# Recognition of a Symbiodiniaceae protein by a helical minibinder

Target, a ubiquitin-like domain-containing protein from Symbiodiniaceae (possibly just one domain of it): MSTDLVRVTNLAGTVIVELQPVPGTLRELKAEVEKASGIPVALQKLVKGGDVLEELELGSEGFEAICVKDETPMFTWDTMNPDIEQLQIEGSVIRSPDLHSDYVNVLTQEPIQKGIHYYEFVLHKVGDEQWCGVTMSPEMAGRRYSGRSLDAWCYYVAMWGVEVAPAEASGMARVPCTHRERNVINMLVDGDKRIVAFALEGRVQGACKIPGEEPLYVLTHMDTKLDHVELRKPMLEDAPAEALHALSGALLDIK

Starting binder, 82 residues: MSVYDLMLQTFEKHLNEIYAKHKPTGDVEKFLEDVNKLVNKMLDSLDTVMTVRGHGLDHPAVVDFLEKMIALTIKKIEEFLQ

Predicted starting complex, target first:
Amino acid sequence: MSTDLVRVTNLAGTVIVELQPVPGTLRELKAEVEKASGIPVALQKLVKGGDVLEELELGSEGFEAICVKDETPMFTWDTMNPDIEQLQIEGSVIRSPDLHSDYVNVLTQEPIQKGIHYYEFVLHKVGDEQWCGVTMSPEMAGRRYSGRSLDAWCYYVAMWGVEVAPAEASGMARVPCTHRERNVINMLVDGDKRIVAFALEGRVQGACKIPGEEPLYVLTHMDTKLDHVELRKPMLEDAPAEALHALSGALLDIK
Amino acid sequence: MSVYDLMLQTFEKHLNEIYAKHKPTGDVEKFLEDVNKLVNKMLDSLDTVMTVRGHGLDHPAVVDFLEKMIALTIKKIEEFLQ
Repeated sequence: MSTDLVRVTNLAGTVIVELQPVPGTLRELKAEVEKASGIPVALQKLVKGGDVLEELELGSEGFEAICVKDETPMFTWDTMNPDIEQLQIEGSVIRSPDLHSDYVNVLTQEPIQKGIHYYEFVLHKVGDEQWCGVTMSPEMAGRRYSGRSLDAWCYYVAMWGVEVAPAEASGMARVPCTHRERNVINMLVDGDKRIVAFALEGRVQGACKIPGEEPLYVLTHMDTKLDHVELRKPMLEDAPAEALHALSGALLDIK
Repeated sequence: MSVYDLMLQTFEKHLNEIYAKHKPTGDVEKFLEDVNKLVNKMLDSLDTVMTVRGHGLDHPAVVDFLEKMIALTIKKIEEFLQ
């Protein structure tokens, strides 16, 4: 075996890359793994000898590593309120039962940080209605609440097809479910300027400025009629290019 | 068909489900509890739609929705108690 060959495999032992000489940096190595595997650099853990590699030393001898895709969510749900017990929460996914009970608001525990943040709400199923977006009211967690409050700025979807302006609370589409296979709402948040924008299928649905200085939290308003929602927080570089371009433009258009 | 007509259809569907759930046991307290929750939910949804559409409580379609929702509720409660 060459003294300067690096081999990266997946967990099954399939070779992803063989490189000679060893790349000068870990980032360069991960970039080659991404090119060959499609696994984004940010999600890669390269394991050598049971340890996660954190750096490469110049002049490193060859080695073998296993690439593991780390999909650990970049947020946690706030589950402090007992009304959350009505929901099934598994990682980033929330499901509601088929009950005739109050709505449950679910928020991320972590506030949205400074900078630009991209989110996707995957609406696997909307029972009667669903709000998804942001709020500045962390006390909403686990409370019964509609998305029309001055403290929430959401995209609104309902089986009765309401078109909604995004200024106070939400957006919507009046579209028969069988007309388009729409299951992903794209949201871009400027945490510094406090601007939120929503897009669907690469088209901006609305954008607005959020007043005040309070921290912002991601919100989904769960209907207890078989809602099935997944929140994703990809890195900006992983966002669909057409959605990110449109959303970025929408943020710039807000005063 | 208007957004209020669709909301009313949803309300009636859920009201019928509540009736079917509790009628076999005759549990009036549970039935009324579930009906009250449904009514409160639909009132919240109505508030949302009214806000979006710029409609007040005096708008003819809102009045019509409320009158029909009340009538359906009273009728279903009366049927349950028979």

The site on the target combined strands and loops. It offered aromatic and aliphatic side chains (Y103, W131, Y156, W160, V162, V164, M172), acidic groups (D128, E129, D223), basic groups (R144, R148, R174, K225) and a loop carrying H100 and S101. The binder met it with helices 1 and 2. Throughout, residues numbered up to 82 belong to the binder and higher numbers to the target.

Every structure and outcome here reflects how a prediction model saw the interface, and none was measured in a laboratory. Each candidate was made from the best design so far and compared with it.

## Helix 1 beside W160

The first candidate carried T10W, at a helix 1 position where threonine rested against target W160. The modelled interface deteriorated, and T10 stayed. The model could not place this binder with confidence, so its contacts were unknown. An indole ring may have been too bulky for the space beside W160.

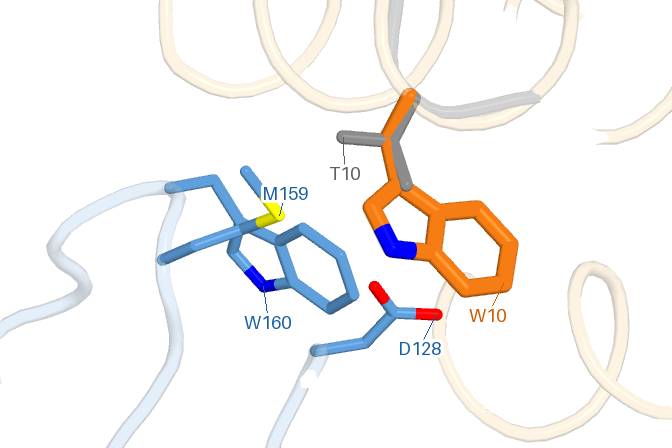
T10W, laid onto the earlier design's pose, near target D128, M159 and W160, with the old side chain gray, the new one orange and target residues blue. Only one of the repeated predictions is pictured each time, with dashes for its possible hydrogen bonds; the text follows the consensus of the predictions, so the two can differ.

The next combined S2T/D5E/T10S/T51E. Binder S2 and D5 had no lasting contact with the target, T10 lay against W160, and T51 grazed R148. Predicted binding was essentially unchanged, and the set was not kept. S10 hydrogen-bonded to D128 in place of the W160 contact, the other new residues held no contact, and binder S45 lost its hydrogen bond to Y103. Gains and losses may have cancelled.

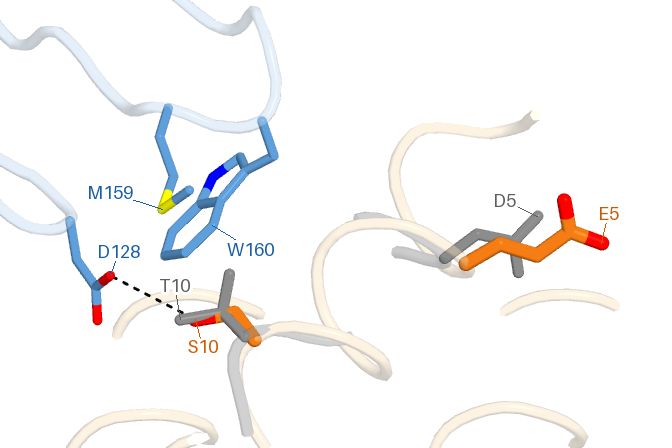
T10S and D5E, with target D128, M159 and W160.

M7Q replaced a helix 1 methionine that also leaned on W160. The result was a poorer predicted binder and was set aside. No reliable arrangement of the complex emerged. Glutamine is about as long as methionine but ends in a polar amide, which probably suited the tryptophan surface less well.

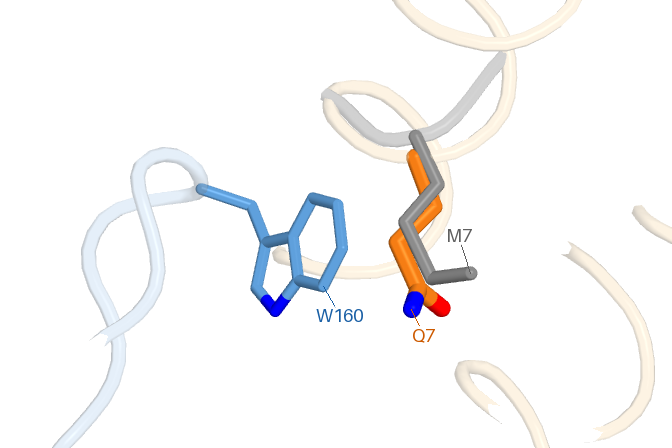
M7Q beside target W160.

V3P altered the start of helix 1, where valine touched both W160 and V162. The modelled interface improved, and this became the best design so far. P3 touched only V162; elsewhere, binder D34 came against H100 and S45 lost its hydrogen bond to Y103. These contacts did not readily explain the gain. Proline is well tolerated in the first turn of a helix, and its rigid ring may have steadied that end.

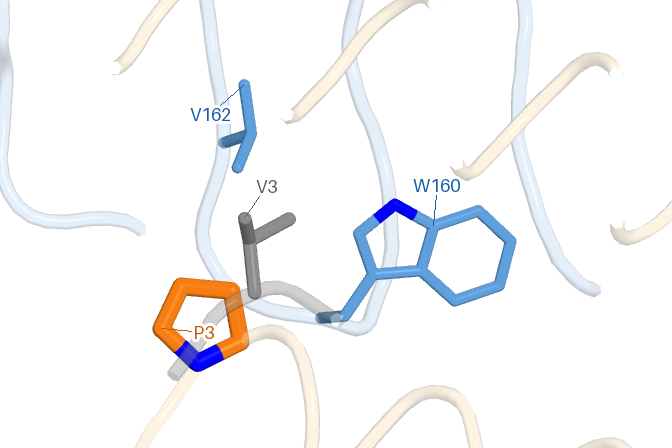
V3P with target W160 and V162.

## The V162 and H100 flanks

In P3F/M7T/V49A/R53Y, the outgoing P3 and V49 had both contacted V162, M7 had lain against W160, and R53 had stood near the like charge of R174. This candidate was much less likely to bind, by the model, and was dropped. Its position on the target was uncertain. Added bulk at position 3 or lost nonpolar surface at 7 and 49 could have been responsible, but the effects could not be separated.

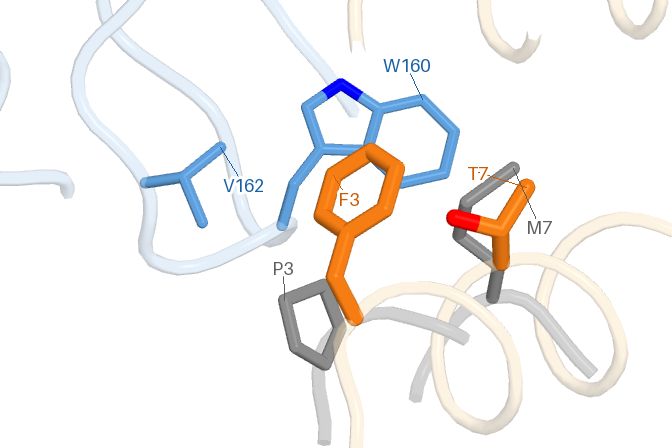
P3F and M7T, with target W160 and V162.

D34Y exchanged a helix 2 aspartate that touched H100. The modelled interface held steady, and D34 was retained. Tyrosine touched the same histidine and found no further partner, suggesting that this edge of the site was fairly indifferent to side-chain chemistry.

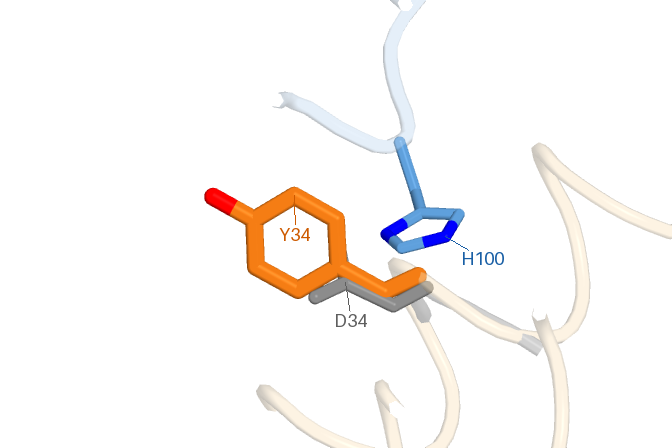
D34Y beside target H100.

P3Y replaced the proline resting on V162. The candidate was expected to be a much weaker binder, so proline remained. Y3 only brushed W160, without the V162 contact, and binder D34 lost touch with H100. A large aromatic ring apparently could not sit where the compact valine and proline had.

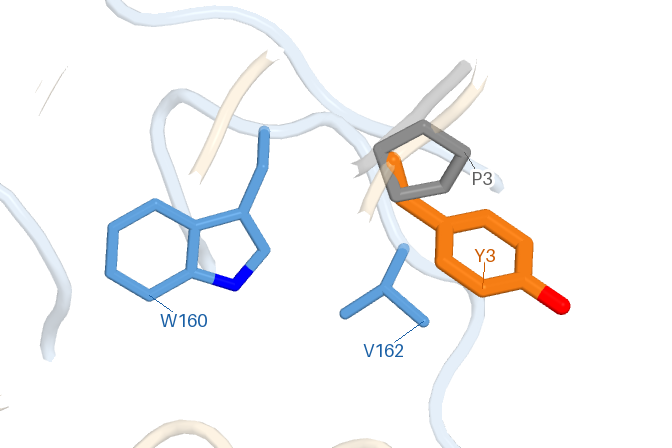
P3Y with target W160 and V162.

E17R/I18F/K41R/V49T spanned both helices. Binder E17 had formed a salt bridge with K225 while lying near the like-charged D98, and I18 had touched H100. K41 had contacted Y103, paired with D223 and hydrogen-bonded to the S101 backbone, while V49 had met V162. The modelled interface deteriorated sharply, and none of the replacements was kept. The prediction gave no trustworthy placement. Reversing the charge beside K225 was one plausible cost, though no single replacement could be blamed.

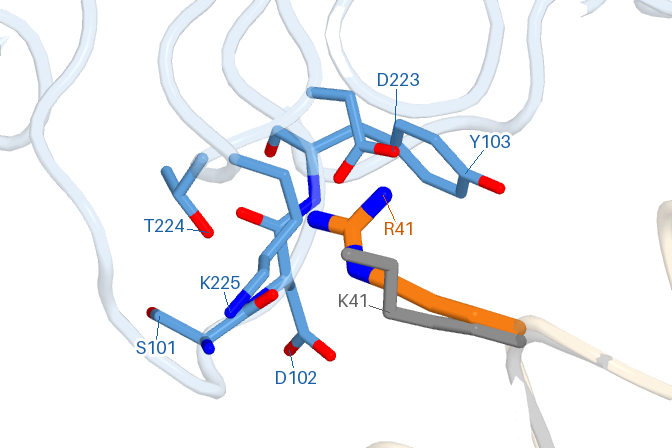
K41R, laid onto the earlier design's pose, with target S101, D102, Y103, D223, T224 and K225.

## The middle of helix 2 and its helix 1 neighbours

T48S removed a methyl group from a helix 2 residue lying against R148 and Y156. By the model, this candidate was less likely to bind, and T48 stayed. Serine still touched Y156 and met W131 instead of R148. The methyl group probably helped fill the space against these aromatic side chains.

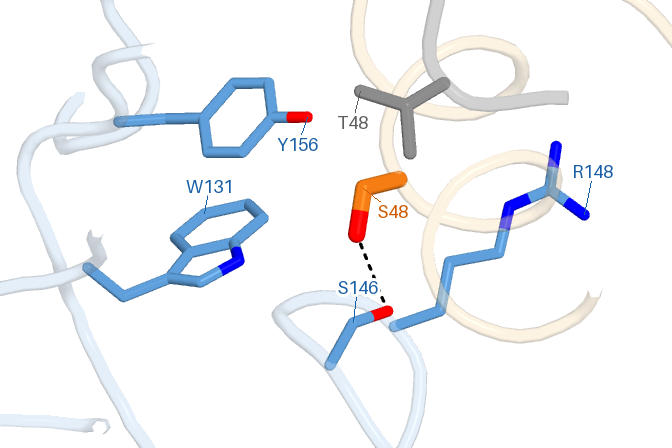
T48S among target W131, S146, R148 and Y156.

L6F/M7S/D34A/D44G changed L6 and M7, both against W160, along with D34 at H100 and D44, which lightly touched Y103 and S146. It was a far poorer predicted binder and was discarded. The model settled on no dependable complex. Serine at position 7 would have given up nonpolar contact, and glycine could have loosened helix 2, but neither was tested alone.

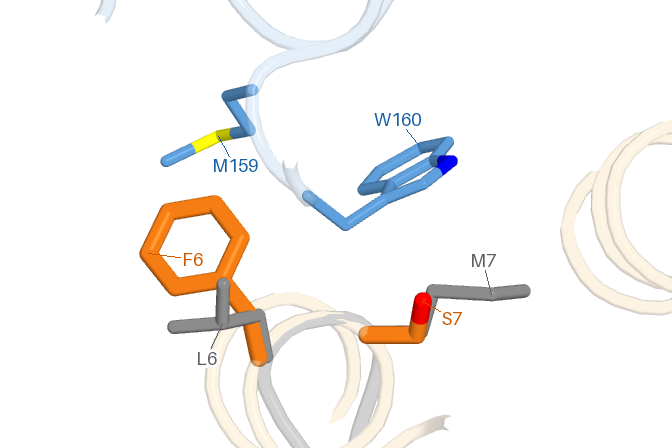
L6F and M7S, laid onto the earlier design's pose, with target M159 and W160.

Next came T10Y/K37Q/D44T/S45E. Binder T10 had contacted W160, K37 had contacted S101, and D44 had skimmed Y103 and S146. S45 had hydrogen-bonded to E129 and touched W160. Much weaker binding was expected of this candidate, which went no further. Its contacts could not be assigned with confidence. Possible liabilities included another large ring at position 10 and a negative charge at 45 facing E129.

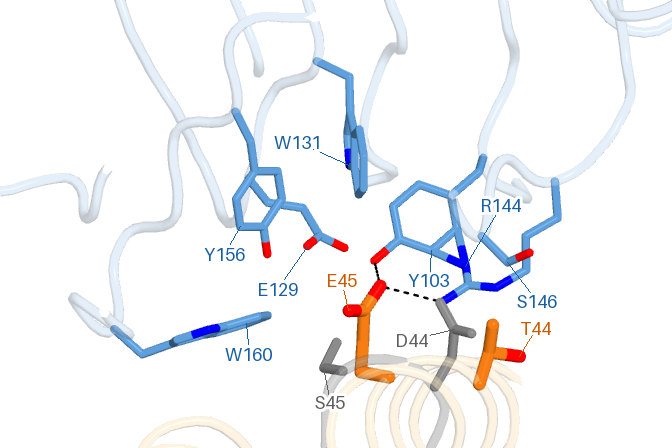
S45E and D44T, with target Y103, E129, W131, R144, S146, Y156 and W160.

## Around R174, W160 and the acidic patch

R53E reversed the charge of a helix 2 arginine that sat close to target R174. The candidate was a better predicted binder and took over as the best design so far. E53 formed a salt bridge with R174, so the likely reason was that an attraction had replaced a repulsion.

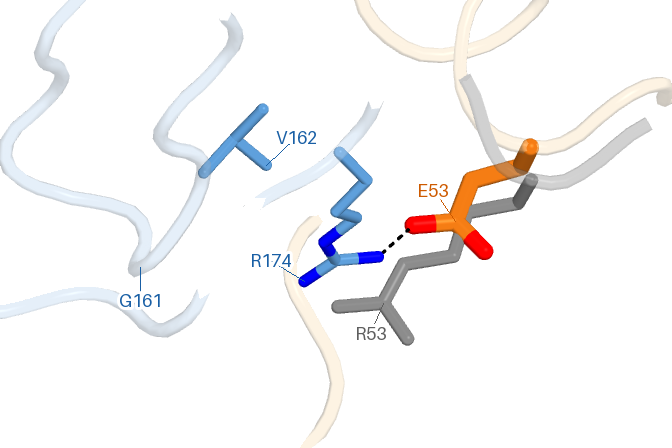
R53E with target G161, V162 and R174.

S45K lengthened the helix 2 residue that hydrogen-bonded to E129 and touched W160. The candidate was about as likely to bind as before, by the model, and was not adopted. K45 formed salt bridges with D128 and D223 and lay against E129 and W160. Binder K41 also gained a hydrogen bond to the S101 backbone, and D44 reached Y145. The cost of stripping water from charged groups may have offset the new interactions.

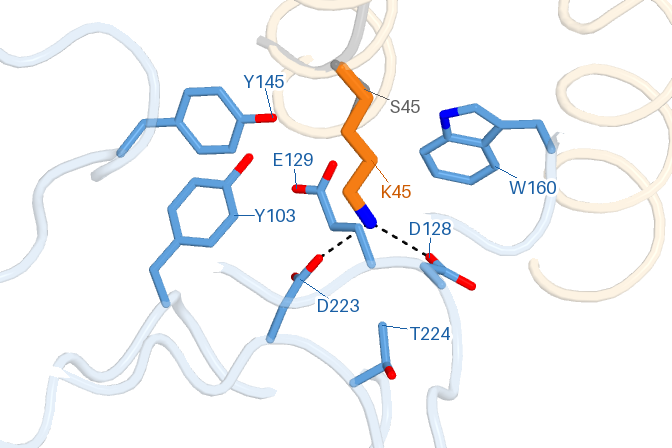
S45K with target Y103, D128, E129, Y145, W160, D223 and T224.

M7L revisited the methionine against W160. The prediction showed no real change, and M7 was kept. Leucine made the same contact. Together with the glutamine result, this suggested that the position needed nonpolar character more than methionine's particular shape.

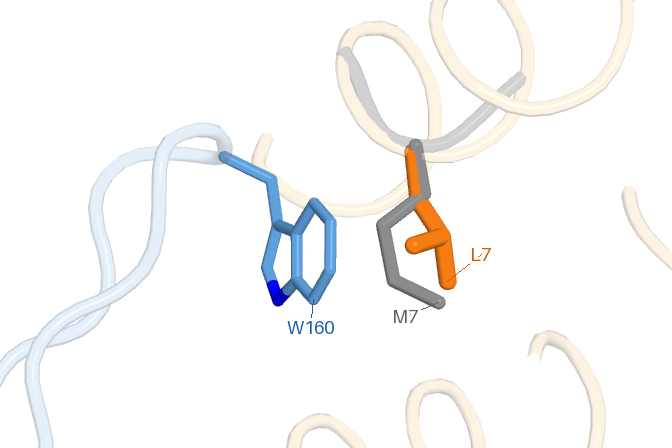
M7L beside target W160.

K41Y replaced the helix 2 lysine that touched Y103 and formed a salt bridge with D223. The candidate was expected to be a weaker binder, and lysine stayed. Tyrosine contacted Y103, D128, E129 and D223, hydrogen-bonding to both aspartates. Its wider reach evidently did not compensate, probably because a neutral ring could not balance this cluster of negative charges.

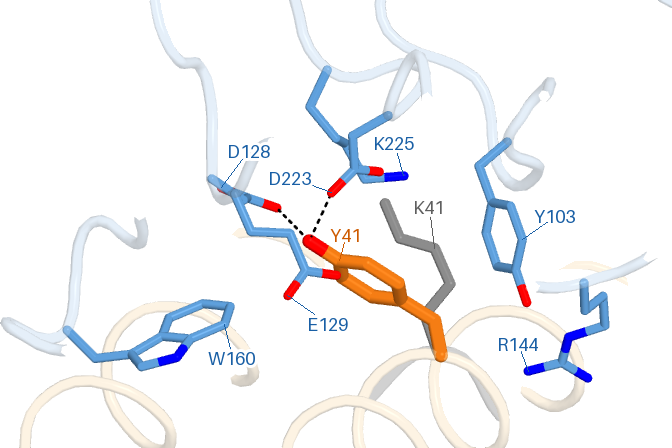
K41Y with target Y103, D128, E129, R144, W160, D223 and K225.

P24K/S45K/V52I/E79L followed. Binder P24 in helix 1 and E79 in helix 3 had no persistent target contact. S45 had hydrogen-bonded to E129 and touched W160, and V52 had met V162, V164 and R174. The modelled interface improved, and all of these replacements entered the best design so far.

K24 and L79 remained out of contact. K45 paired with D128, E129 and D223 while lying against W160, and I52 contacted Y156, V162, V164 and M172. Binder K41 gained hydrogen bonds to the S101 backbone and T224, and V49 reached W160. Because S45K alone had made no difference, the gain seemed to need at least one of the other replacements. Fuller nonpolar packing by I52 was a plausible contributor, but it was never isolated.

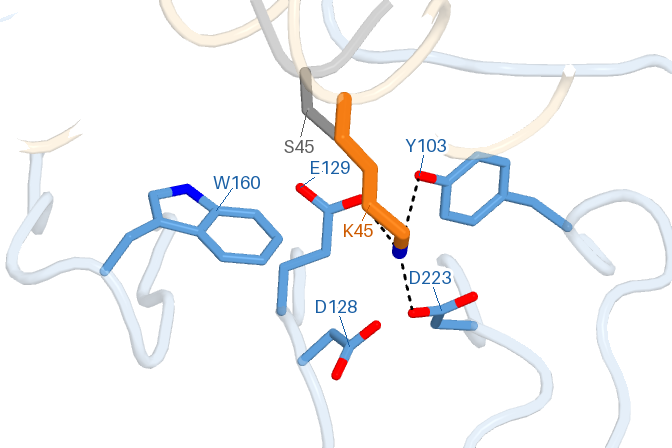
S45K with target Y103, D128, E129, W160 and D223.

K45T shortened the lysine that bridged D128, E129 and D223 and touched W160. This made a poorer predicted binder, so K45 was retained. Threonine hydrogen-bonded to E129 and still touched W160, but the salt bridges vanished, as did the K41 hydrogen bonds and the V49 contact with W160. In this background, lysine appeared to support the surrounding network, although it had earlier done no better than serine.

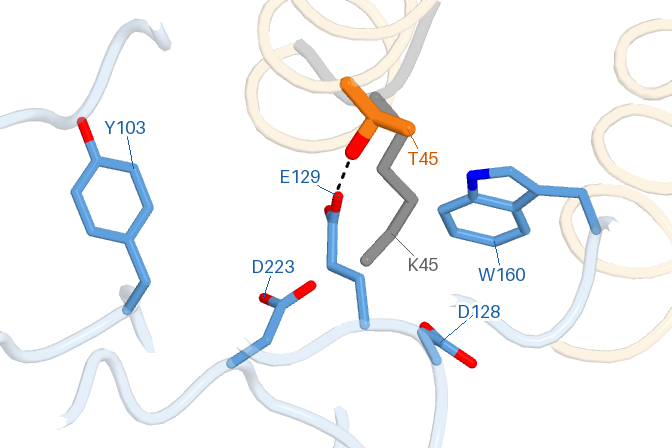
K45T with target Y103, D128, E129, W160 and D223.

E53R restored arginine in place of the glutamate paired with R174. The modelled interface deteriorated greatly, and E53 stayed. R53 lost the salt bridge and merely grazed V162. This mirrored the earlier charge reversal and supported the inference that R174 favored an acidic partner.

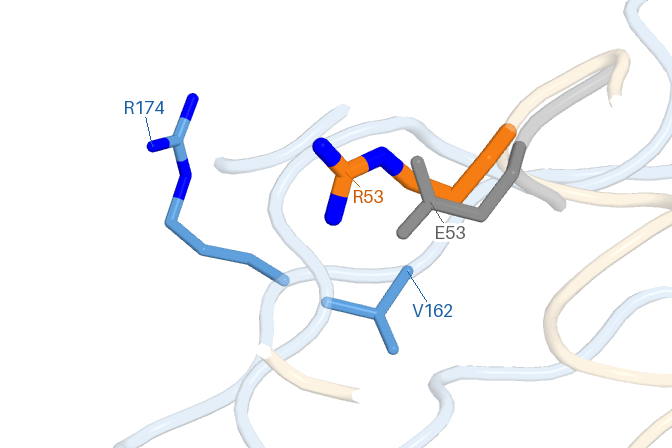
E53R with target V162 and R174.

## The complex and the site's preferences

The best design overall carried V3P/P24K/S45K/V52I/R53E/E79L. It was a far better predicted binder than the starting design, and its interface was modelled with confidence.

Final sequence: MSPYDLMLQTFEKHLNEIYAKHKKTGDVEKFLEDVNKLVNKMLDKLDTVMTIEGHGLDHPAVVDFLEKMIALTIKKIELFLQ

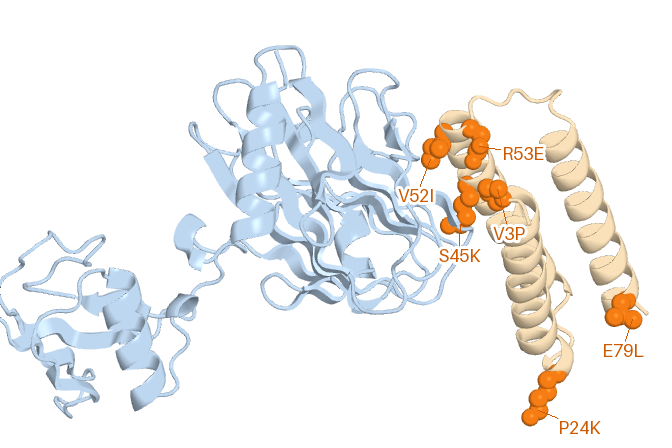
The whole final complex, with the target pale blue, the binder pale orange and side chains that differ from the start as orange spheres.

The predictions favored close-fitting side chains around the target's nonpolar surface. Binder L6, M7, T10 and V49 gathered at W160, with methionine or leucine serving at position 7 and a small residue at 10. Proline suited position 3 beside V162, and threonine suited 48 against W131 and Y156. Isoleucine at 52 reached Y156, V162, V164 and M172, though its separate contribution was unknown.

They also favored complementary charges: glutamate at 53 opposite R174, lysine at 41 beside D223 and, in the final background, lysine at 45 among D128, E129 and D223. Binder D44 and D47 paired with R144 and R148, while H14, I18 and K37 met H100, but none of these binder residues was varied alone.

The predictions disfavored large aromatic rings at positions 3 and 10, a polar amide at 7, trimming 48 to serine, exchanging the lysines at 41 and 45 for tyrosine and threonine respectively, and a positive charge facing R174. Additional contacts did not by themselves improve predicted binding; matching size and charge to each part of the site appeared to matter more.